# Designing a Minibinder Against a Cytochrome P460 Domain

The target was a cytochrome P460 domain-containing protein from Hyphomicrobiales. Its binding site combined a helical stretch around Phe124 and Glu127, strand residues such as Arg35, Pro81 and Met111, and several loops. The binder, 84 residues long, approached it with its second and third helices.

Every structure and outcome here was computed, and no affinity was measured.

Target sequence: MAKSYTGGKHWAATRWKGFTQVTTQPYVSATHGGRQVQNLVNKIGLNAYKKFDDIKAVPVGSTMAKPSFTVGKDGEAKLGPLFIMEKMTKGFNADTSNWRYAAILPGGNTMGVTKATNSAGVAFCHECHVSGEDNDFLLLAPEEYRVK

Starting binder: GEEERRKRELKREIKALREELIELLERVPGIPRHMMIMGRYTVAYALDLEADPNAPLEYLEALKEFLEYMVETVEMFEERQRRQ

Folding the sequences together gives this model.
């Protein structure tokens, strides 16, 4: 539905569609349950993010959105969670290297927000993202799906 | 009242989904590391909320929806393996 995710209270649920898409097409993500995903980045993070494999650090305020979906037997897309990462100021949370994660469900419910509402619901996020430590904890799309 | 009845219903649904997810995670071979991490954390979180008499209604609602997502995700992974 056009209003999916926006029934919730998380600010990114209404703003993520205005982010810049940094993937050329949806791709099957090995890291988000094998669903198809897109990657989008806000203006603050865009220039740094587009260095891709050469990212050292993105600026504070950089926000990445990863909507997910599946294509059903009838060819119709079914939305999955919207995953968010936001680079916070130094001192925000050493346990997540100052990344604030969120997961917003298609119905608008928020599964959790790091150090805020229901943070246990997103504790898994950084556990996966530590594997991208040398890339500022970002797990990138395969090279063939990256914008130039 | 009605809220407490709804919470009991949600906890029953959450328990059923959690048990289904556990069974899938144990049975399905070759689950990717990231899917296993998401699954294990979600199971642990579900157990905590099920045991919490003060768990907020909206947390239970979100968890139920996320568990449905996780079960479906592991089932889809299993189906793809069978098609190879």
């Amino acid at each position: 539905m056009a209003k999916s995710y926006t029934g919730g209270k998380h600010w990114a649920a209404t703003r993520w569609k205005g982010f810049t898409q940094v993937t050329t097409q949806p791709y099957v993500s090995a890291t988000h349950g094998g669903r198809q995903v897109q990657n989008l980045v806000n203006k603050i993070g865009l220039n740094a993010y587009k260095k891709f494999d050469d990212i050292k650090a993105v600026p504070v305020g950089s926000t990445m959105a990863k909507p997910s979906f599946t294509v059903g037997k009838d060819g119709e897309a079914k939305l999955g969670p919207l995953f968010i990462m936001e680079k916070m100021t130094k001192g925000f949370n050493a346990d997540t290297s100052n990344w604030r994660y969120a997961a917003i469900l298609p119905g608008g419910n928020t599964m959790g927000v790091t150090k805020a509402t229901n943070s246990a619901g997103v504790a898994f996020c950084h556990e996966c993202h530590v594997s991208g430590e040398d890339n500022d904890f970002l797990l990138l799309a395969p090279e063939e799906y990256r914008v130039k | 009242g009605e809220e407490e009845r709804r919470k009991r219903e949600l906890k029953r649904e959450i328990k059923a989904l959690r048990e289904e997810l556990i069974e899938l995670l144990e049975r399905v071979p070759g689950i990717p590391r990231h899917m296993m991490i998401m699954g294990r954390y979600t199971v642990a979180y579900a157990l905590d909320l099920e045991a919490d008499p003060n768990a907020p209604l909206e947390y239970l609602e979100a968890l139920k929806e996320f568990l449905e997502y996780m079960v479906e995700t592991v089932e889809m992974f299993e189906e793809r393996q069978r098609r190879q």

Each candidate changed the current lead, initially the starting binder, and was compared with it.

## 1. Y41T/E65D/R80E

Binder Tyr41 lay against target Ala123, Phe124 and Glu127. Glu65 touched target Leu105 and hydrogen-bonded to the Gly107 backbone, while Arg80 grazed target Gly34.

Here Y41T/E65D/R80E sharply lowered predicted binding. Thr41 no longer reached Glu127, Asp65 traded its contacts for a hydrogen bond to target Asn109, and Glu80 found no lasting partner. Shorter side chains probably covered less surface, though no single change could be blamed.

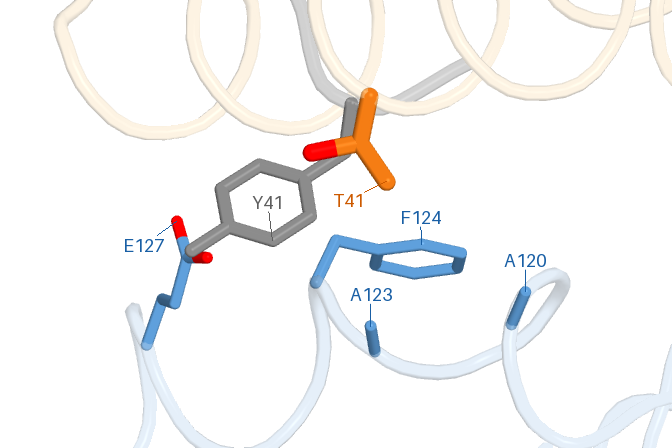
Y41T beside target Ala123, Phe124 and Glu127, with the old side chain gray, the new one orange and target residues blue. Here and below, any dashes link polar atoms that lie close in one sampled model; the description keeps to bonds found in a majority of the models.

## 2. Y41L/Y45F/Y59W

Binder Tyr41 covered the target helix. Tyr45 rested on target Met111, Asn118, Ala120 and Gly121, and Tyr59 on Thr117 and Asn118; both hydrogen-bonded to Asn118.

Introducing Y41L/Y45F/Y59W greatly reduced modelled binding. Both hydrogen bonds vanished, Leu41 lost target Ala123, Trp59 lost Thr117, and binder Ile37 slipped off Phe124 and Glu127. Missing hydroxyls and looser packing may both have contributed.

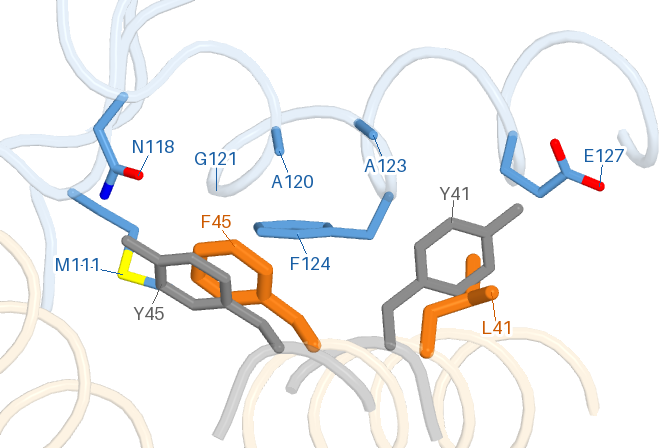
Y45F and Y41L near target Met111, Asn118, Phe124 and Glu127.

## 3. H34N/M35L/E65Q

Binder His34 touched target Thr31, and Met35 touched target Gly33. Glu65 sat on the target's Leu105–Gly107 segment.

The predicted consequence of H34N/M35L/E65Q was strengthened binding, making this the current lead. Asn34 added target Cys128, and Leu35 stayed beside Gly33. Gln65 kept Leu105 and hydrogen-bonded to Asn109 and the Pro106 backbone. These gains apparently outweighed a lost bond from binder Tyr69 to the target His32 backbone.

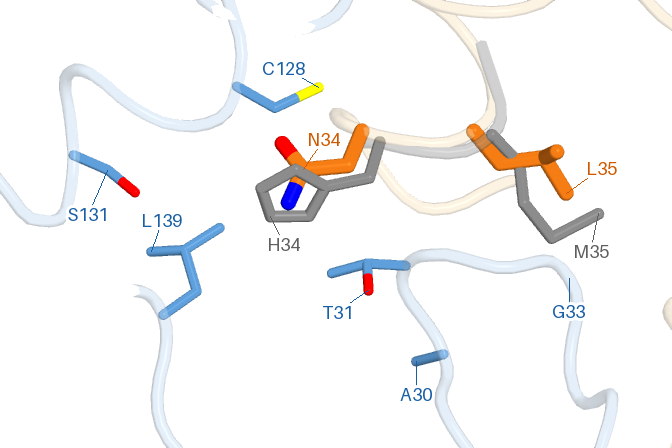
H34N and M35L near target Thr31, Gly33 and Cys128.

## 4. Q65E

This change reversed only binder position 65, where glutamine bonded to target Pro106 and Asn109.

Here Q65E lowered predicted binding, so Gln65 stayed. Glutamate kept Leu105 but exchanged both bonds for one to the Gly107 backbone. An amide can donate a hydrogen bond to a backbone carbonyl, whereas a carboxylate cannot, which likely favored glutamine.

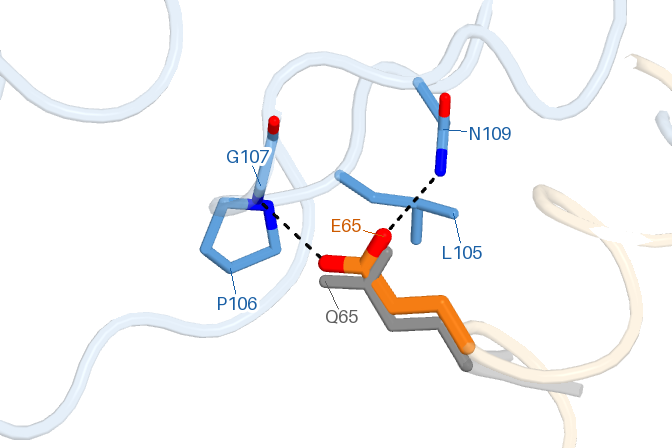
Q65E beside target Leu105, Pro106, Gly107 and Asn109.

## 5. Y41V

Binder Tyr41 covered target Ala123, Phe124 and Glu127, and in this lead also hydrogen-bonded to Glu127.

Introducing Y41V weakened computed binding. Valine retained Ala123 and Phe124 but lost Glu127 entirely, suggesting that length and a polar tip mattered here.

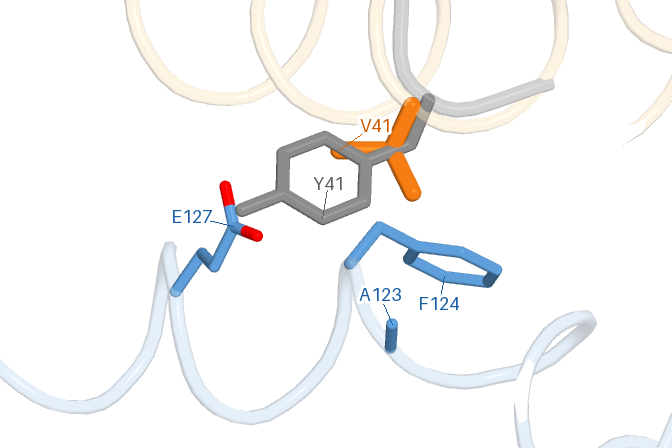
Y41V against target Ala123, Phe124 and Glu127.

## 6. T73D

Binder Thr73 rested on target Gly33 and hydrogen-bonded to target Arg35.

The modelled consequence of T73D was stronger binding, and this became the current lead. Aspartate kept Gly33 and formed a salt bridge with Arg35. That charge pairing probably outweighed the loss of a bridge between binder Glu72 and target Lys78.

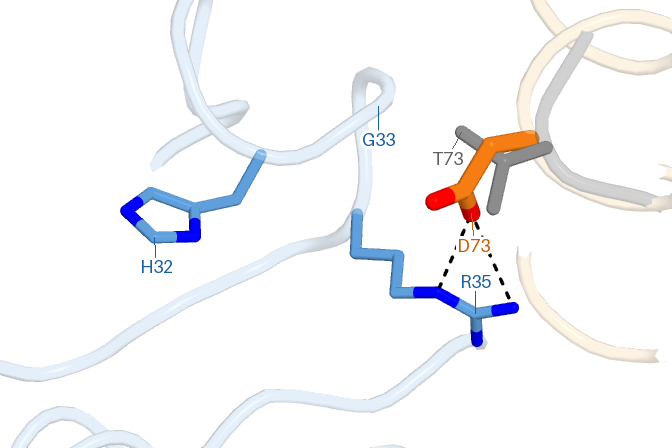
T73D near target His32, Gly33 and Arg35.

## 7. A62L

Binder Ala62 made only slight contact with target Leu105, Asn109, Thr110 and Met111.

Here A62L lowered predicted binding severely. Leucine pressed against the last three, but binder Tyr45 lost target Met111, Glu58 lost its salt bridge to Lys9, and Gln65 lost its bond to Asn109. The extra bulk seemed to displace useful neighbors.

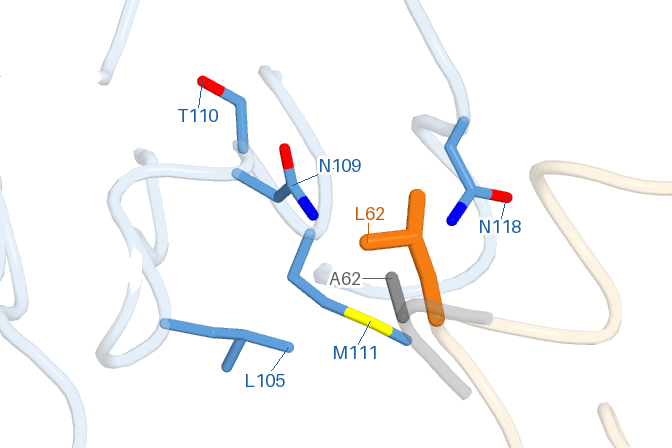
A62L among target Leu105, Asn109, Thr110 and Met111.

## 8. E58D/E61L/Y69N

Binder Glu58 paired with target Lys9, and Glu61 brushed Asn109. Tyr69 spread over target Arg35, Gly80, Pro81 and Pro106, with a backbone hydrogen bond to Arg35.

Introducing E58D/E61L/Y69N cut expected binding steeply, although binder Glu72 regained target Lys78. Asp58 lost Lys9, Leu61 remained peripheral, and Asn69 only skimmed the surface. Losing both the salt bridge and the broad ring plausibly explained the drop.

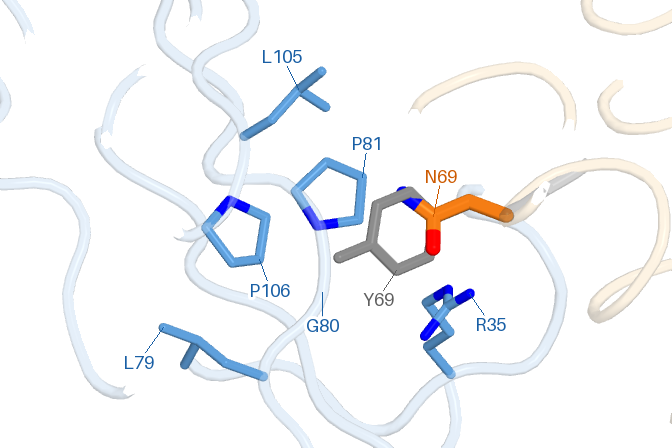
Y69N near target Arg35, Gly80, Pro81 and Pro106.

## 9. M38E/Y45N/Q65E

Binder Met38 touched target Phe124, Tyr45 spanned the patch around Met111 and Asn118, and Gln65 bonded to Pro106 and Asn109.

The predicted consequence of M38E/Y45N/Q65E was roughly preserved binding, and the lead stood. Glu38 kept Phe124, Asn45 kept Gly121 and a bond to Asn118, and Glu65 kept only Leu105. Binder Ile37 regained target Phe124, but the contacts did not clearly explain why Q65E, harmful alone, was tolerated here.

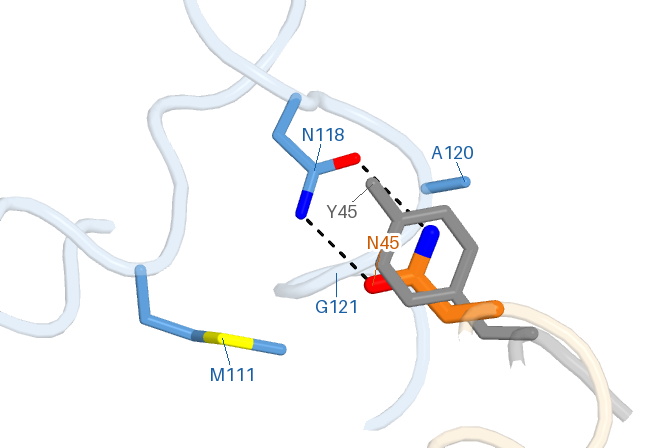
Y45N near target Met111, Asn118, Ala120 and Gly121.

## 10. R33Q/L35Q/Q65L

Binder Arg33 and Leu35 lightly touched target Glu127 and Gly33, respectively. Gln65 held its two hydrogen bonds.

Here R33Q/L35Q/Q65L greatly lowered modelled binding. Gln33 lost contact, Gln35 remained marginal, and Leu65 touched Leu105 without hydrogen bonding. Those missing bonds and the removed positive charge were both possible causes.

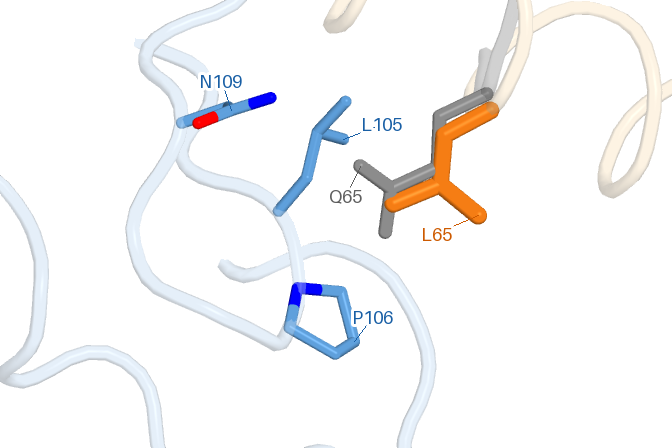
Q65L beside target Leu105, Pro106 and Asn109.

## 11. E58A

Binder Glu58 formed a salt bridge with target Lys9.

Introducing E58A reduced predicted binding. Alanine made no lasting contact, so the bridge was apparently worth keeping when nothing replaced it.

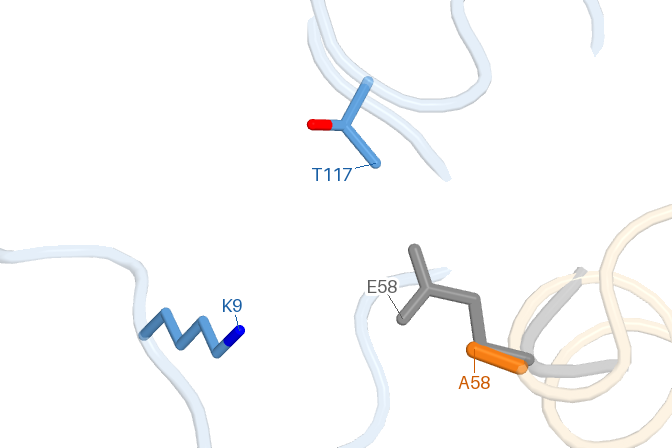
E58A near target Lys9 and Thr117.

## 12. L63A/F66V/R80N

Binder Leu63 grazed target Met111, while Phe66 sat among Pro81, Leu105, Met111 and Phe124. Arg80 touched target Gly34 and hydrogen-bonded to its backbone.

The computed consequence of L63A/F66V/R80N was much weaker binding, with no reliable placement of the binder. New contacts could not be assigned. Shrinking Phe66 within its hydrophobic cluster was a plausible cause, but was not tested alone.

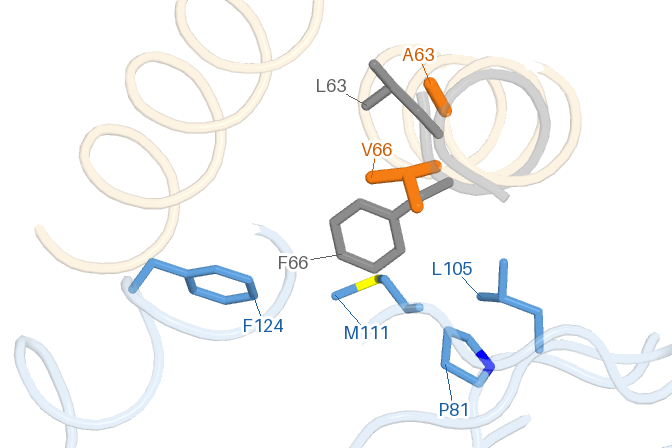
F66V and L63A with target Pro81, Leu105, Met111 and Phe124.

## 13. E58Q/Y59P/E61N

Binder Glu58 paired with target Lys9, Tyr59 touched Asn118 and bonded to its backbone, and Glu61 brushed Asn109.

Here E58Q/Y59P/E61N kept predicted binding about steady, leaving the lead in place. Gln58 hydrogen-bonded to target Asn109, Asn118 and the Thr110 backbone; Pro59 still touched Asn118, and Asn61 stayed peripheral. This network may have offset the lost salt bridge and the bonds lost by binder residues 45, 59 and 65.

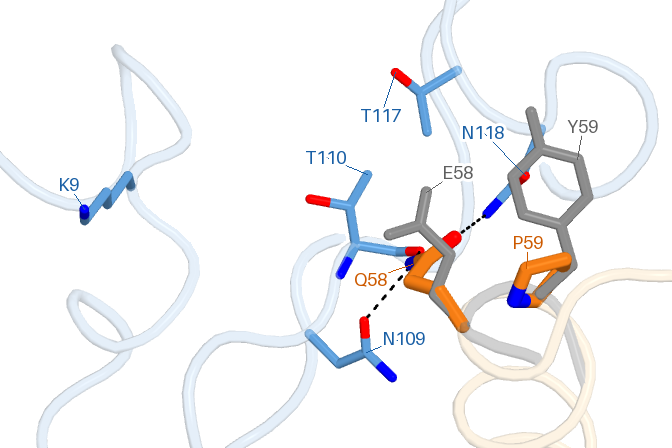
E58Q and Y59P near target Lys9, Asn109, Thr110 and Asn118.

## 14. R33N

Binder Arg33 had only a glancing contact with target Glu127.

Introducing R33N sharply reduced expected binding. Asparagine had no stable partner, while binder Glu72 regained target Lys78. These contacts did not explain so large a drop; longer-range attraction between arginine and Glu127 was one possibility.

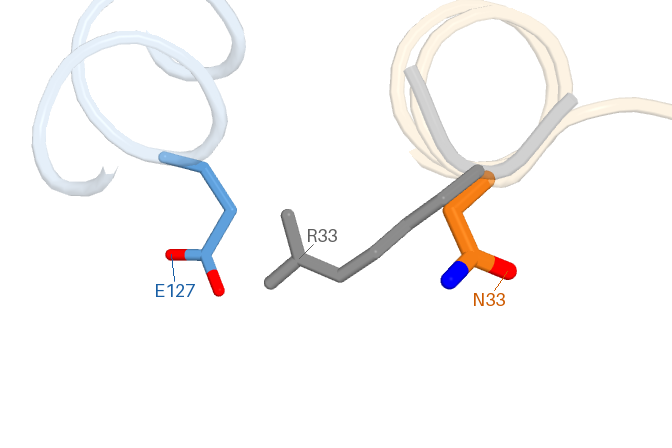
R33N near target Glu127.

## 15. L35M/Y41K/E72Y

Binder Leu35 skimmed target Gly33, Tyr41 covered the helix and bonded to Glu127, and Glu72 paired with target Arg35.

The predicted consequence of L35M/Y41K/E72Y was essentially preserved binding, so the lead remained. Met35 rested on Gly33, Lys41 touched Phe124 and salt-bridged Glu127, and Tyr72 took over target Thr70 from binder Met76. Binder Tyr69 and Arg80 lost hydrogen bonds. Unlike valine, lysine reached Glu127, which may have helped balance the losses.

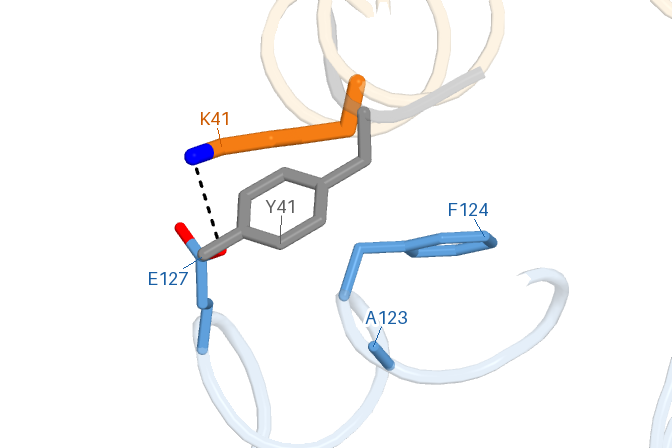
Y41K against target Ala123, Phe124 and Glu127.

## 16. P32L/A62L/R80A

Binder Pro32, in a loop, had no regular partner. Ala62 lay close to target Asn109 through Met111, and Arg80 bonded to the target Gly34 backbone.

Here P32L/A62L/R80A lowered computed binding drastically. Leu32 reached target Ala30, and Ala80 lost contact. Leu62 again pressed into the target, while binder Glu58, Gln65 and Phe66 each lost an interaction, consistent with the crowding inferred for A62L alone.

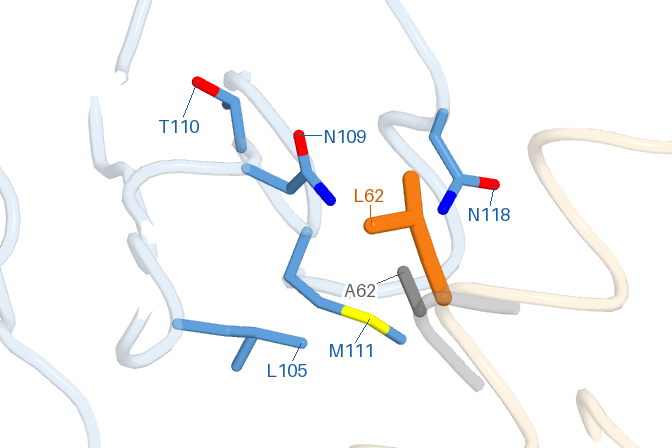
A62L beside target Leu105, Asn109, Thr110 and Met111.

## 17. I37K/Y59N/D73H

Binder Ile37 touched target Glu127 and Cys128, Tyr59 bonded to the Asn118 backbone, and Asp73 paired with target Arg35.

Introducing I37K/Y59N/D73H greatly weakened predicted binding, and the bound arrangement became too uncertain to interpret. Removing the charge facing Arg35 may have contributed, but the three effects could not be separated.

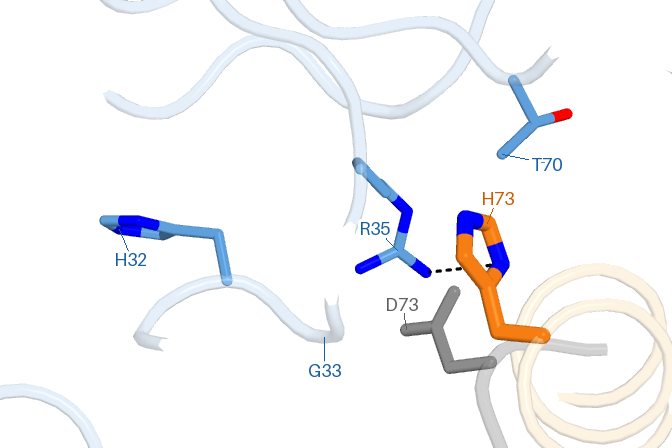
D73H with target His32, Gly33, Arg35 and Thr70.

## 18. Q65W

Binder Gln65 touched target Leu105 and hydrogen-bonded to Pro106 and Asn109.

The modelled consequence of Q65W was broadly unchanged binding, and glutamine was retained. Tryptophan spread across target Gly80, Pro81, Leu105 and Pro106. Binder Tyr45 lost target Asn118 and Glu58 lost Lys9, while Ile37, Glu58 and Tyr59 gained other contacts. Broader packing and these shifts apparently compensated for the lost bonds.

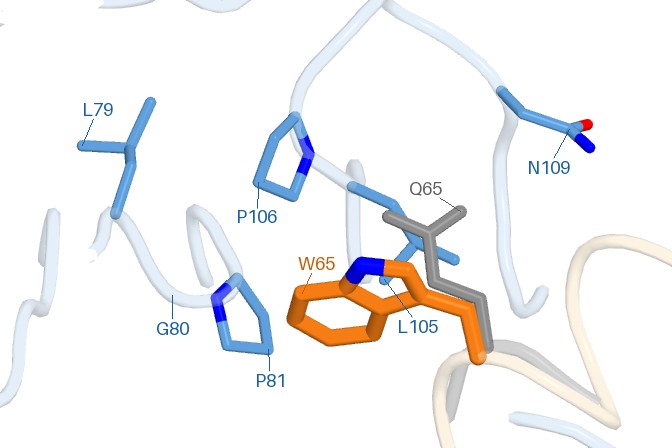
Q65W over target Gly80, Pro81, Leu105 and Pro106.

## The final design and the target's preferences

Candidate 6, carrying H34N/M35L/E65Q/T73D, was the best overall. Its interface was confidently modelled, and its predicted binding far exceeded that of the start.

Final binder: GEEERRKRELKREIKALREELIELLERVPGIPRNLMIMGRYTVAYALDLEADPNAPLEYLEALKQFLEYMVEDVEMFEERQRRQ

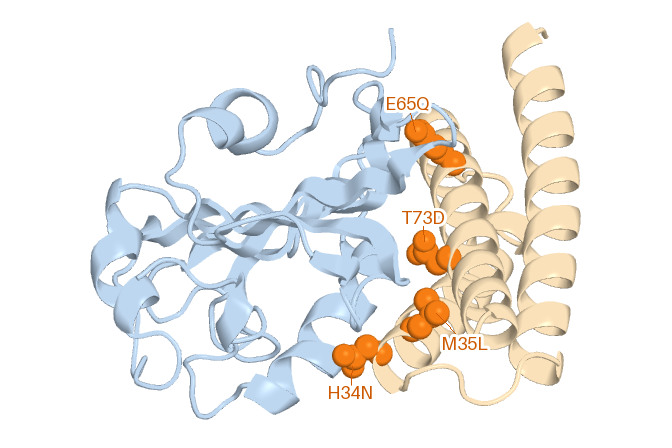
The final complex, with the target pale blue, the binder pale orange and side chains differing from the start as orange spheres.

The predictions favored aspartate at binder position 73, facing target Arg35, and glutamate at 58, facing Lys9, although glutamine at 58 was tolerated in combination. Position 65 suited glutamine's hydrogen bonds or tryptophan's broad surface. Position 41 favored a long side chain able to cover target Phe124 and bond with Glu127.

Binder Phe66 and Tyr69 supplied aromatic packing around target Pro81, while Tyr45 and Tyr59 bonded to Asn118. Their individual importance remained uncertain because they were changed only in groups.

The predictions also favored keeping binder Ala62 small and retaining Arg33, despite their sparse contacts. The single changes to avoid were leucine at 62 and asparagine at 33 above all, followed by valine at 41, alanine at 58 and glutamate at 65.